The target surface covered by this binder is made of helices and neighbouring loops, with a small hydrophobic patch and several charged side chains. It belongs to the bacterial epoxyqueuosine reductase QueH, and the binder is a helical minibinder of 90 residues. All structures and binding outcomes described here come from computation, and none has been measured.

Target sequence: MMESEETRTEHETGAAQHDTGPKAEETPTPGSAGRVLLHICCAPCAVYSVQALKAEGFEVTGLFYNPNIHPAAEYIRRRDTLLQFEAELGIKVIYKDAGYDPQIWFREVTFREANRCFHCYRIRLEKTLFIAKHGRFEYFSSTLLYSTKQKHEVIAGLARDMAADGPNRFLYRDFRVGWQEGIEKSTAMGMYRQDYCGCLYSEVERRKKEVAGRKE

Starting binder sequence: MSLKEIFAFVDSVDPEKLMKDVEEDPELKKLAKELIKALDDEDKEKAVEILLKMLDRIGVHIAPRQEGMMANLKDIVDDAIEERKEEKKQ

At the start, the binder's fifth helix lies against target residues Phe118, Lys151, Glu153, Val154, Gly157, Arg160 and Asp161. Its first helix and the following loop meet a target loop carrying Arg112, Ala114 and Asn115. Each variant is built from, and compared with, the best design so far, called the working design.

Q: What does Gly68→Arg do in the binder's fifth helix?

A: It is expected to reduce affinity greatly. Gly68 makes a backbone hydrogen bond to target Asp161, whereas the arginine variant has no reliable bound arrangement. Glycine lets a helix approach its partner very closely, so there may be no room for a long side chain. The starting sequence remains the working design.

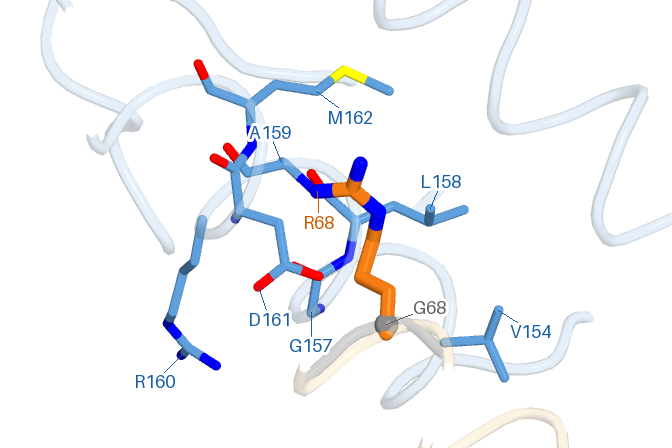
Gly68→Arg is overlaid on the earlier pose, with the old side chain gray, the new one orange, and target residues including Gly157, Leu158 and Asp161 blue. These views use one predicted model apiece and draw its polar contacts as dashes; the text goes by what most predictions agree on, which may be fewer bonds.

Q: How does Ala71→Trp + Asp75→Glu + Asp79→Leu fare, further along that helix?

A: The modelled interaction gets much weaker, and the variant is dropped. Beforehand, Ala71 rests against target Glu153 and Val154, Asp75 forms a salt bridge with target Lys151, and Asp79 grazes that lysine. Afterwards the binder cannot be placed with confidence. Tryptophan may be too bulky for the alanine's space, but the three effects cannot be separated.

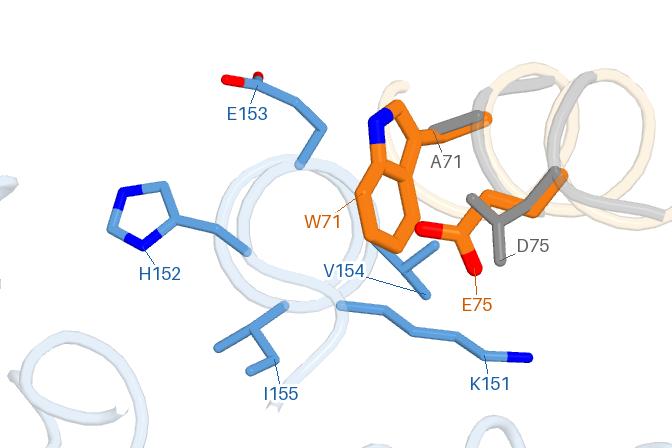
Ala71→Trp and Asp75→Glu are overlaid on the earlier pose beside target Lys151, Glu153 and Val154.

Q: What follows from Asp56→Ala + Glu67→Gln + Asn72→His, spanning the fourth and fifth helices?

A: This variant is expected to be a stronger binder, and it becomes the working design. Gln67 gives up glutamate's salt bridge with target Arg160, but lies against Arg160 and Gly157 and keeps the backbone hydrogen bond to Asp161. It also removes a negative charge from beside that aspartate.

His72 retains contact with target Phe118 and trades Val154 for packing and a hydrogen bond with Asn115. Position 56 has no consistent target contact in either form, and binder Asp75 stops packing against Lys151. Reduced repulsion and the new hydrogen bond are plausible contributors, though neither is tested alone.

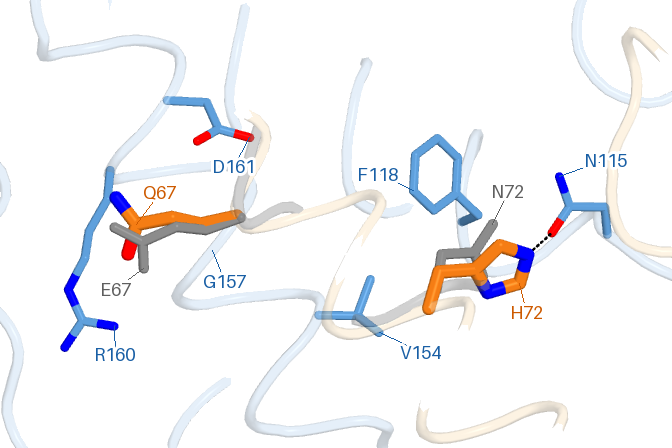
Glu67→Gln and Asn72→His appear with target Asn115, Phe118, Arg160 and Asp161.

Q: What is the effect of Phe9→Tyr in the first helix?

A: Predicted affinity stays about the same. Both rings rest on target Ala114, and the added hydroxyl finds no partner. Binder Asp11 picks up contact with target His119 without an evident benefit, so the working design keeps Phe9.

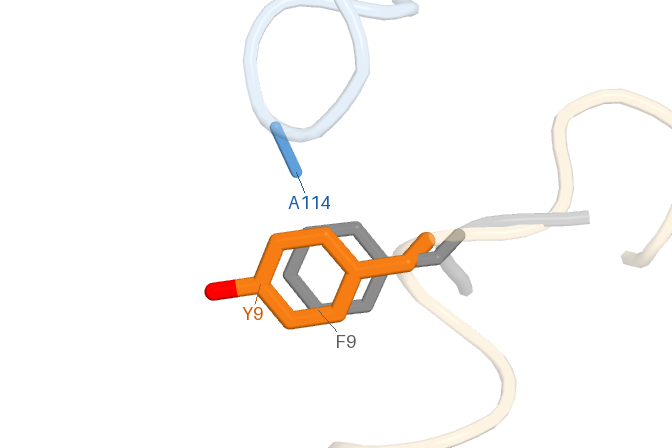
Phe9→Tyr is shown next to target Ala114.

Q: How does the binder respond to Phe9→Gly + Gly68→Asn + His72→Ile, across its first and fifth helices?

A: It is expected to be a far weaker binder, and the substitutions are discarded. The original residues supply contacts with target Ala114, Asp161, Asn115 and Phe118, while the variant yields no dependable complex. Crowding at 68, loss of the histidine's hydrogen bond and a helix loosened by glycine could each contribute.

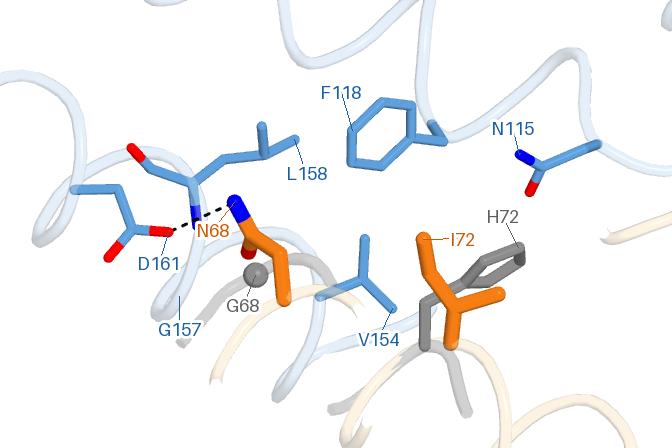
Gly68→Asn and His72→Ile are drawn with target Asn115, Phe118, Val154 and Asp161.

Q: What happens with Gly68→His alone?

A: The modelled interaction weakens sharply, so glycine stays. The arrangement in which its backbone bonds to target Asp161 gives way to an uncertain placement. Histidine is shorter than arginine and usually neutral, which suggests that the difficulty is one of space more than charge.

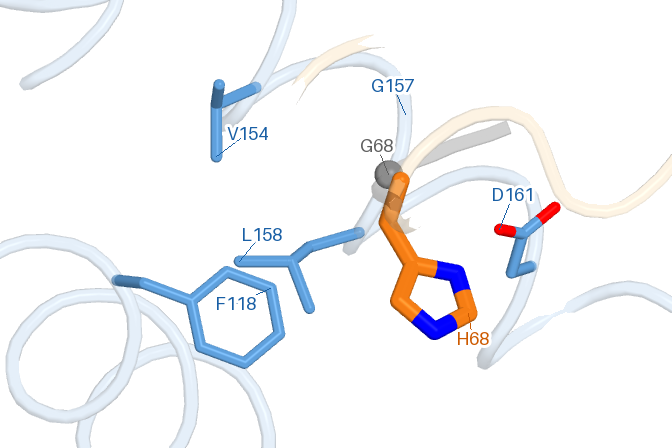
Gly68→His is shown among target Val154, Gly157, Leu158 and Asp161.

Q: Where does Phe9→Arg take the design?

A: This substitution is expected to enhance affinity, and it is carried forward. Phenylalanine sits against target Ala114, whereas arginine only brushes Ala114 and Asn115. Elsewhere, binder Asp75 gains packing and a salt bridge with target Lys151. The local contacts do not explain the improvement, though a small shift of the whole binder might.

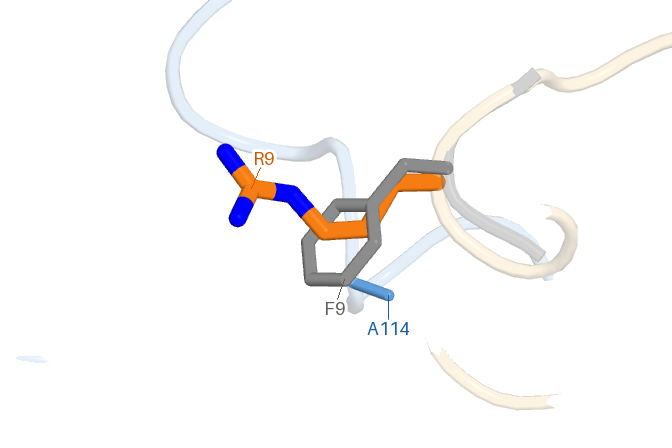
Phe9→Arg appears beside target Ala114.

Q: What comes of Gly68→Trp + Ala71→Ile + His72→Gln, all in the fifth helix?

A: Together they are expected to reduce affinity severely, and none is kept. In the working design, Gly68 bonds to target Asp161, Ala71 meets Glu153 and Val154, and His72 engages Asn115 and Phe118. No trustworthy complex emerges for the variant. The single substitutions at 68 suggest that tryptophan could be enough to cause this, leaving the other two effects unknown.

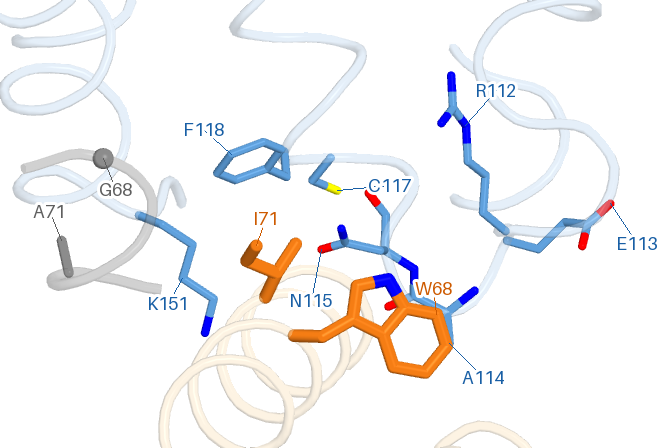
Gly68→Trp and Ala71→Ile are overlaid on the earlier pose, with target Ala114, Asn115, Phe118 and Lys151.

Q: What does Asp11→Asn do in the loop after the first helix?

A: The modelled interaction gets weaker. In the working design, Asp11 lies against target Arg112 and His119, forms a salt bridge with Arg112, and hydrogen bonds to Asn115 and His119. Asparagine keeps only the hydrogen bond to His119. Because the two side chains are nearly the same size, the missing charge is the likely cause. A new backbone hydrogen bond from binder Arg9 to target Asn115 does not compensate, and Asp11 stays.

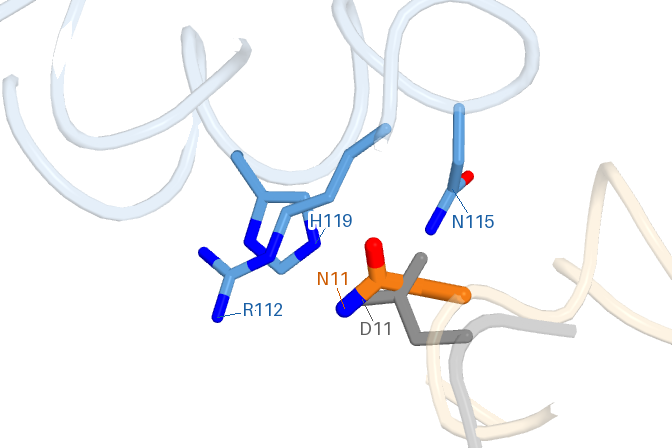
Asp11→Asn is drawn with target Arg112, Asn115 and His119.

Q: How does Gln66→Lys fare in the loop before the fifth helix?

A: Affinity is expected to be essentially unchanged. Glutamine only skims target Asp161, and lysine does the same without forming a salt bridge. Opposite charges apparently need more than loose proximity to help here. The working design retains Gln66.

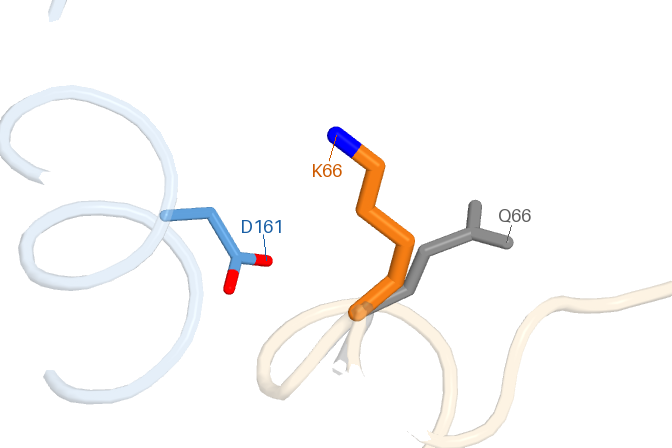
Gln66→Lys is shown near target Asp161.

Q: What is the result of Gly68→Val?

A: The variant is expected to be a much weaker binder and is set aside. Glycine's backbone bond to target Asp161 is replaced by no convincing bound arrangement. Even this modest, branched side chain seems too large for the close approach between the helices.

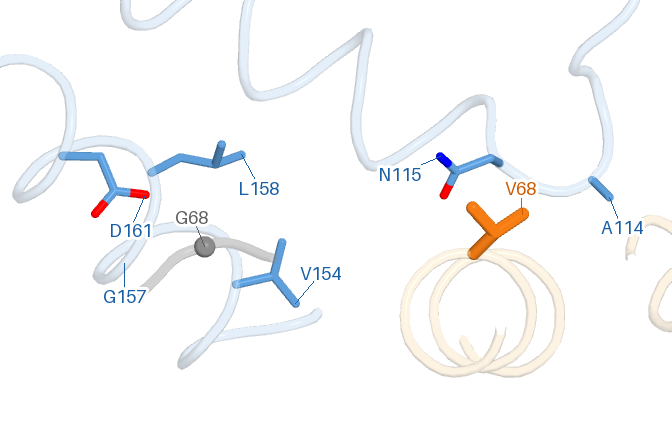
Gly68→Val is overlaid on the earlier pose near target Val154, Gly157, Leu158 and Asp161.

Q: What happens when the fifth helix carries His72→Asp?

A: Predicted affinity falls steeply, so His72 is retained. Histidine hydrogen bonds to target Asn115 and leans on Phe118, but with aspartate the binder's position becomes unreliable. The similarly sized asparagine supports a complex in the starting design, so the likely problem is a negative charge partly buried beside a hydrophobic ring.

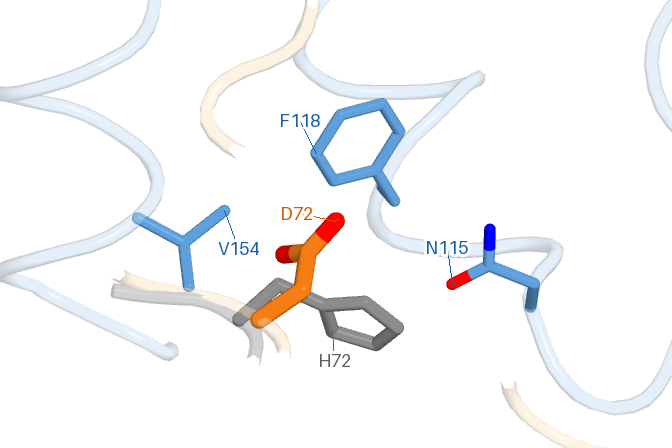
His72→Asp appears with target Asn115, Phe118 and Val154.

Q: How does the loop substitution Asp11→Gln turn out?

A: It is expected to reduce affinity and is not adopted. Glutamine still touches target His119, but loses the packing and salt bridge with Arg112 and both of aspartate's hydrogen bonds. Binder Arg9 again gains a backbone bond to target Asn115. Neutral amides of two lengths fall short, supporting the inference that this site favors a negative charge.

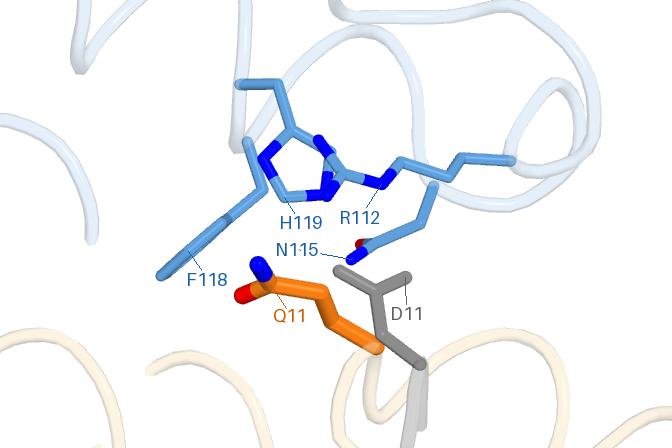
Asp11→Gln is drawn with target Arg112, Asn115, Phe118 and His119.

Q: What follows from Arg65→Tyr, in the loop leading into the fifth helix?

A: The modelled interaction gets far weaker, and Arg65 stays. Arginine makes only glancing contact with target Asp161, yet the tyrosine variant has no well-defined placement. That contact does not explain so large a loss. Arginine may support the loop's shape or provide longer-range attraction.

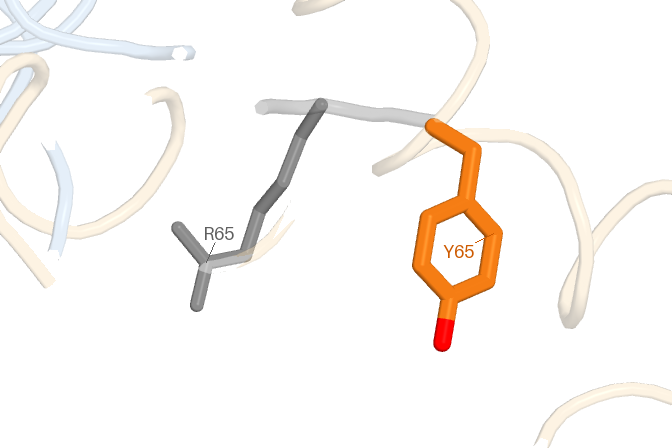
Arg65→Tyr is shown with no target residue near enough to draw.

Q: What does Asp75→Ser do in the fifth helix?

A: It is expected to enhance affinity, and Ser75 joins the working design. Aspartate's packing and salt bridge with target Lys151 are replaced by a hydrogen bond to the same residue. An exposed salt bridge often contributes little, because both charges must shed water to pair. Serine may engage the lysine at a lower cost.

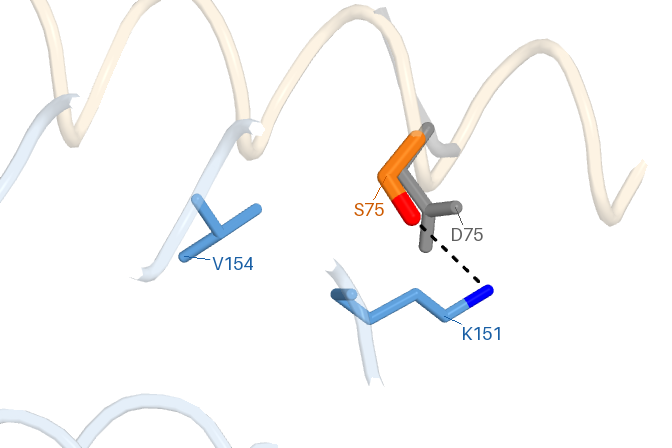
Asp75→Ser appears beside target Lys151 and Val154.

Q: How does Ala8→Leu + Arg9→Trp + Gln67→Arg fare, across the first and fifth helices?

A: This variant is expected to be a far weaker binder and is not kept. Leu8 grazes target Ala114, as alanine does, and also Asn115. Trp9 preserves the Ala114 packing and Asn115 backbone bond that Arg9 has by this stage. Arg67 keeps glutamine's contacts with target Gly157, Arg160 and Asp161, adding a hydrogen bond to the Arg160 backbone and a salt bridge with Asp161. These contacts do not account for the loss, and no single substitution can be blamed.

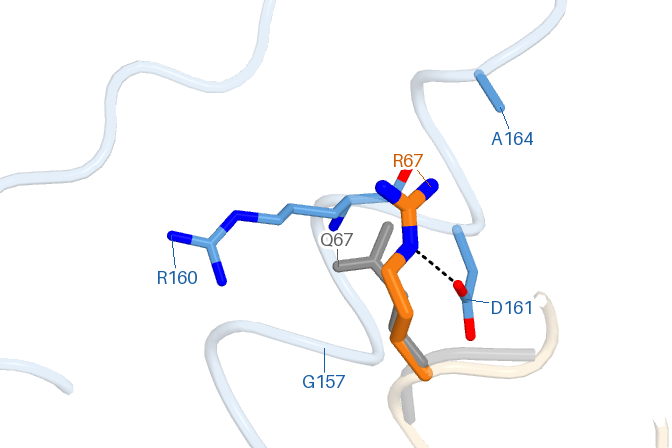
Gln67→Arg is drawn with target Gly157, Arg160, Asp161 and Ala164.

The best design overall carries Phe9→Arg + Asp56→Ala + Glu67→Gln + Asn72→His + Asp75→Ser. It is expected to be a much stronger binder than the starting design, and its interface is predicted with confidence.

Final binder sequence: MSLKEIFARVDSVDPEKLMKDVEEDPELKKLAKELIKALDDEDKEKAVEILLKMLARIGVHIAPRQQGMMAHLKSIVDDAIEERKEEKKQ

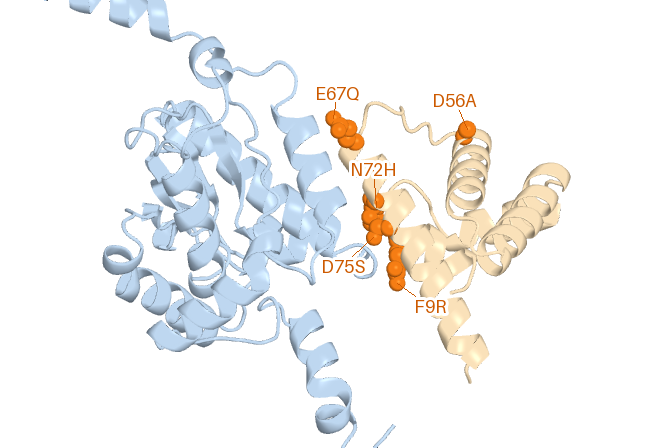
The whole final complex shows the target in pale blue and the binder in pale orange, with side chains that differ from the start as orange spheres.

Against this target, the predictions favor a closely seated fifth helix. Binder Gly68 bonds through its backbone to target Asp161, small Ala71 fits against Glu153 and Val154, and hydrophobic Met69 covers Phe118. Around them, the favored side chains are polar and largely neutral: Gln67 against target Gly157 and Arg160, His72 between Asn115 and Phe118, and Ser75 at Lys151. That lysine also forms a salt bridge with binder Asp79 in the final model. On the other patch, the predictions favor a negative Asp11 facing target Arg112, Asn115 and His119, and arginine over phenylalanine at binder position 9.

The predictions argue against adding a side chain at binder position 68, placing aspartate at 72, neutralizing Asp11 or replacing Arg65 with tyrosine. Larger residues at 71 also deserve caution, although they appear only alongside other substitutions.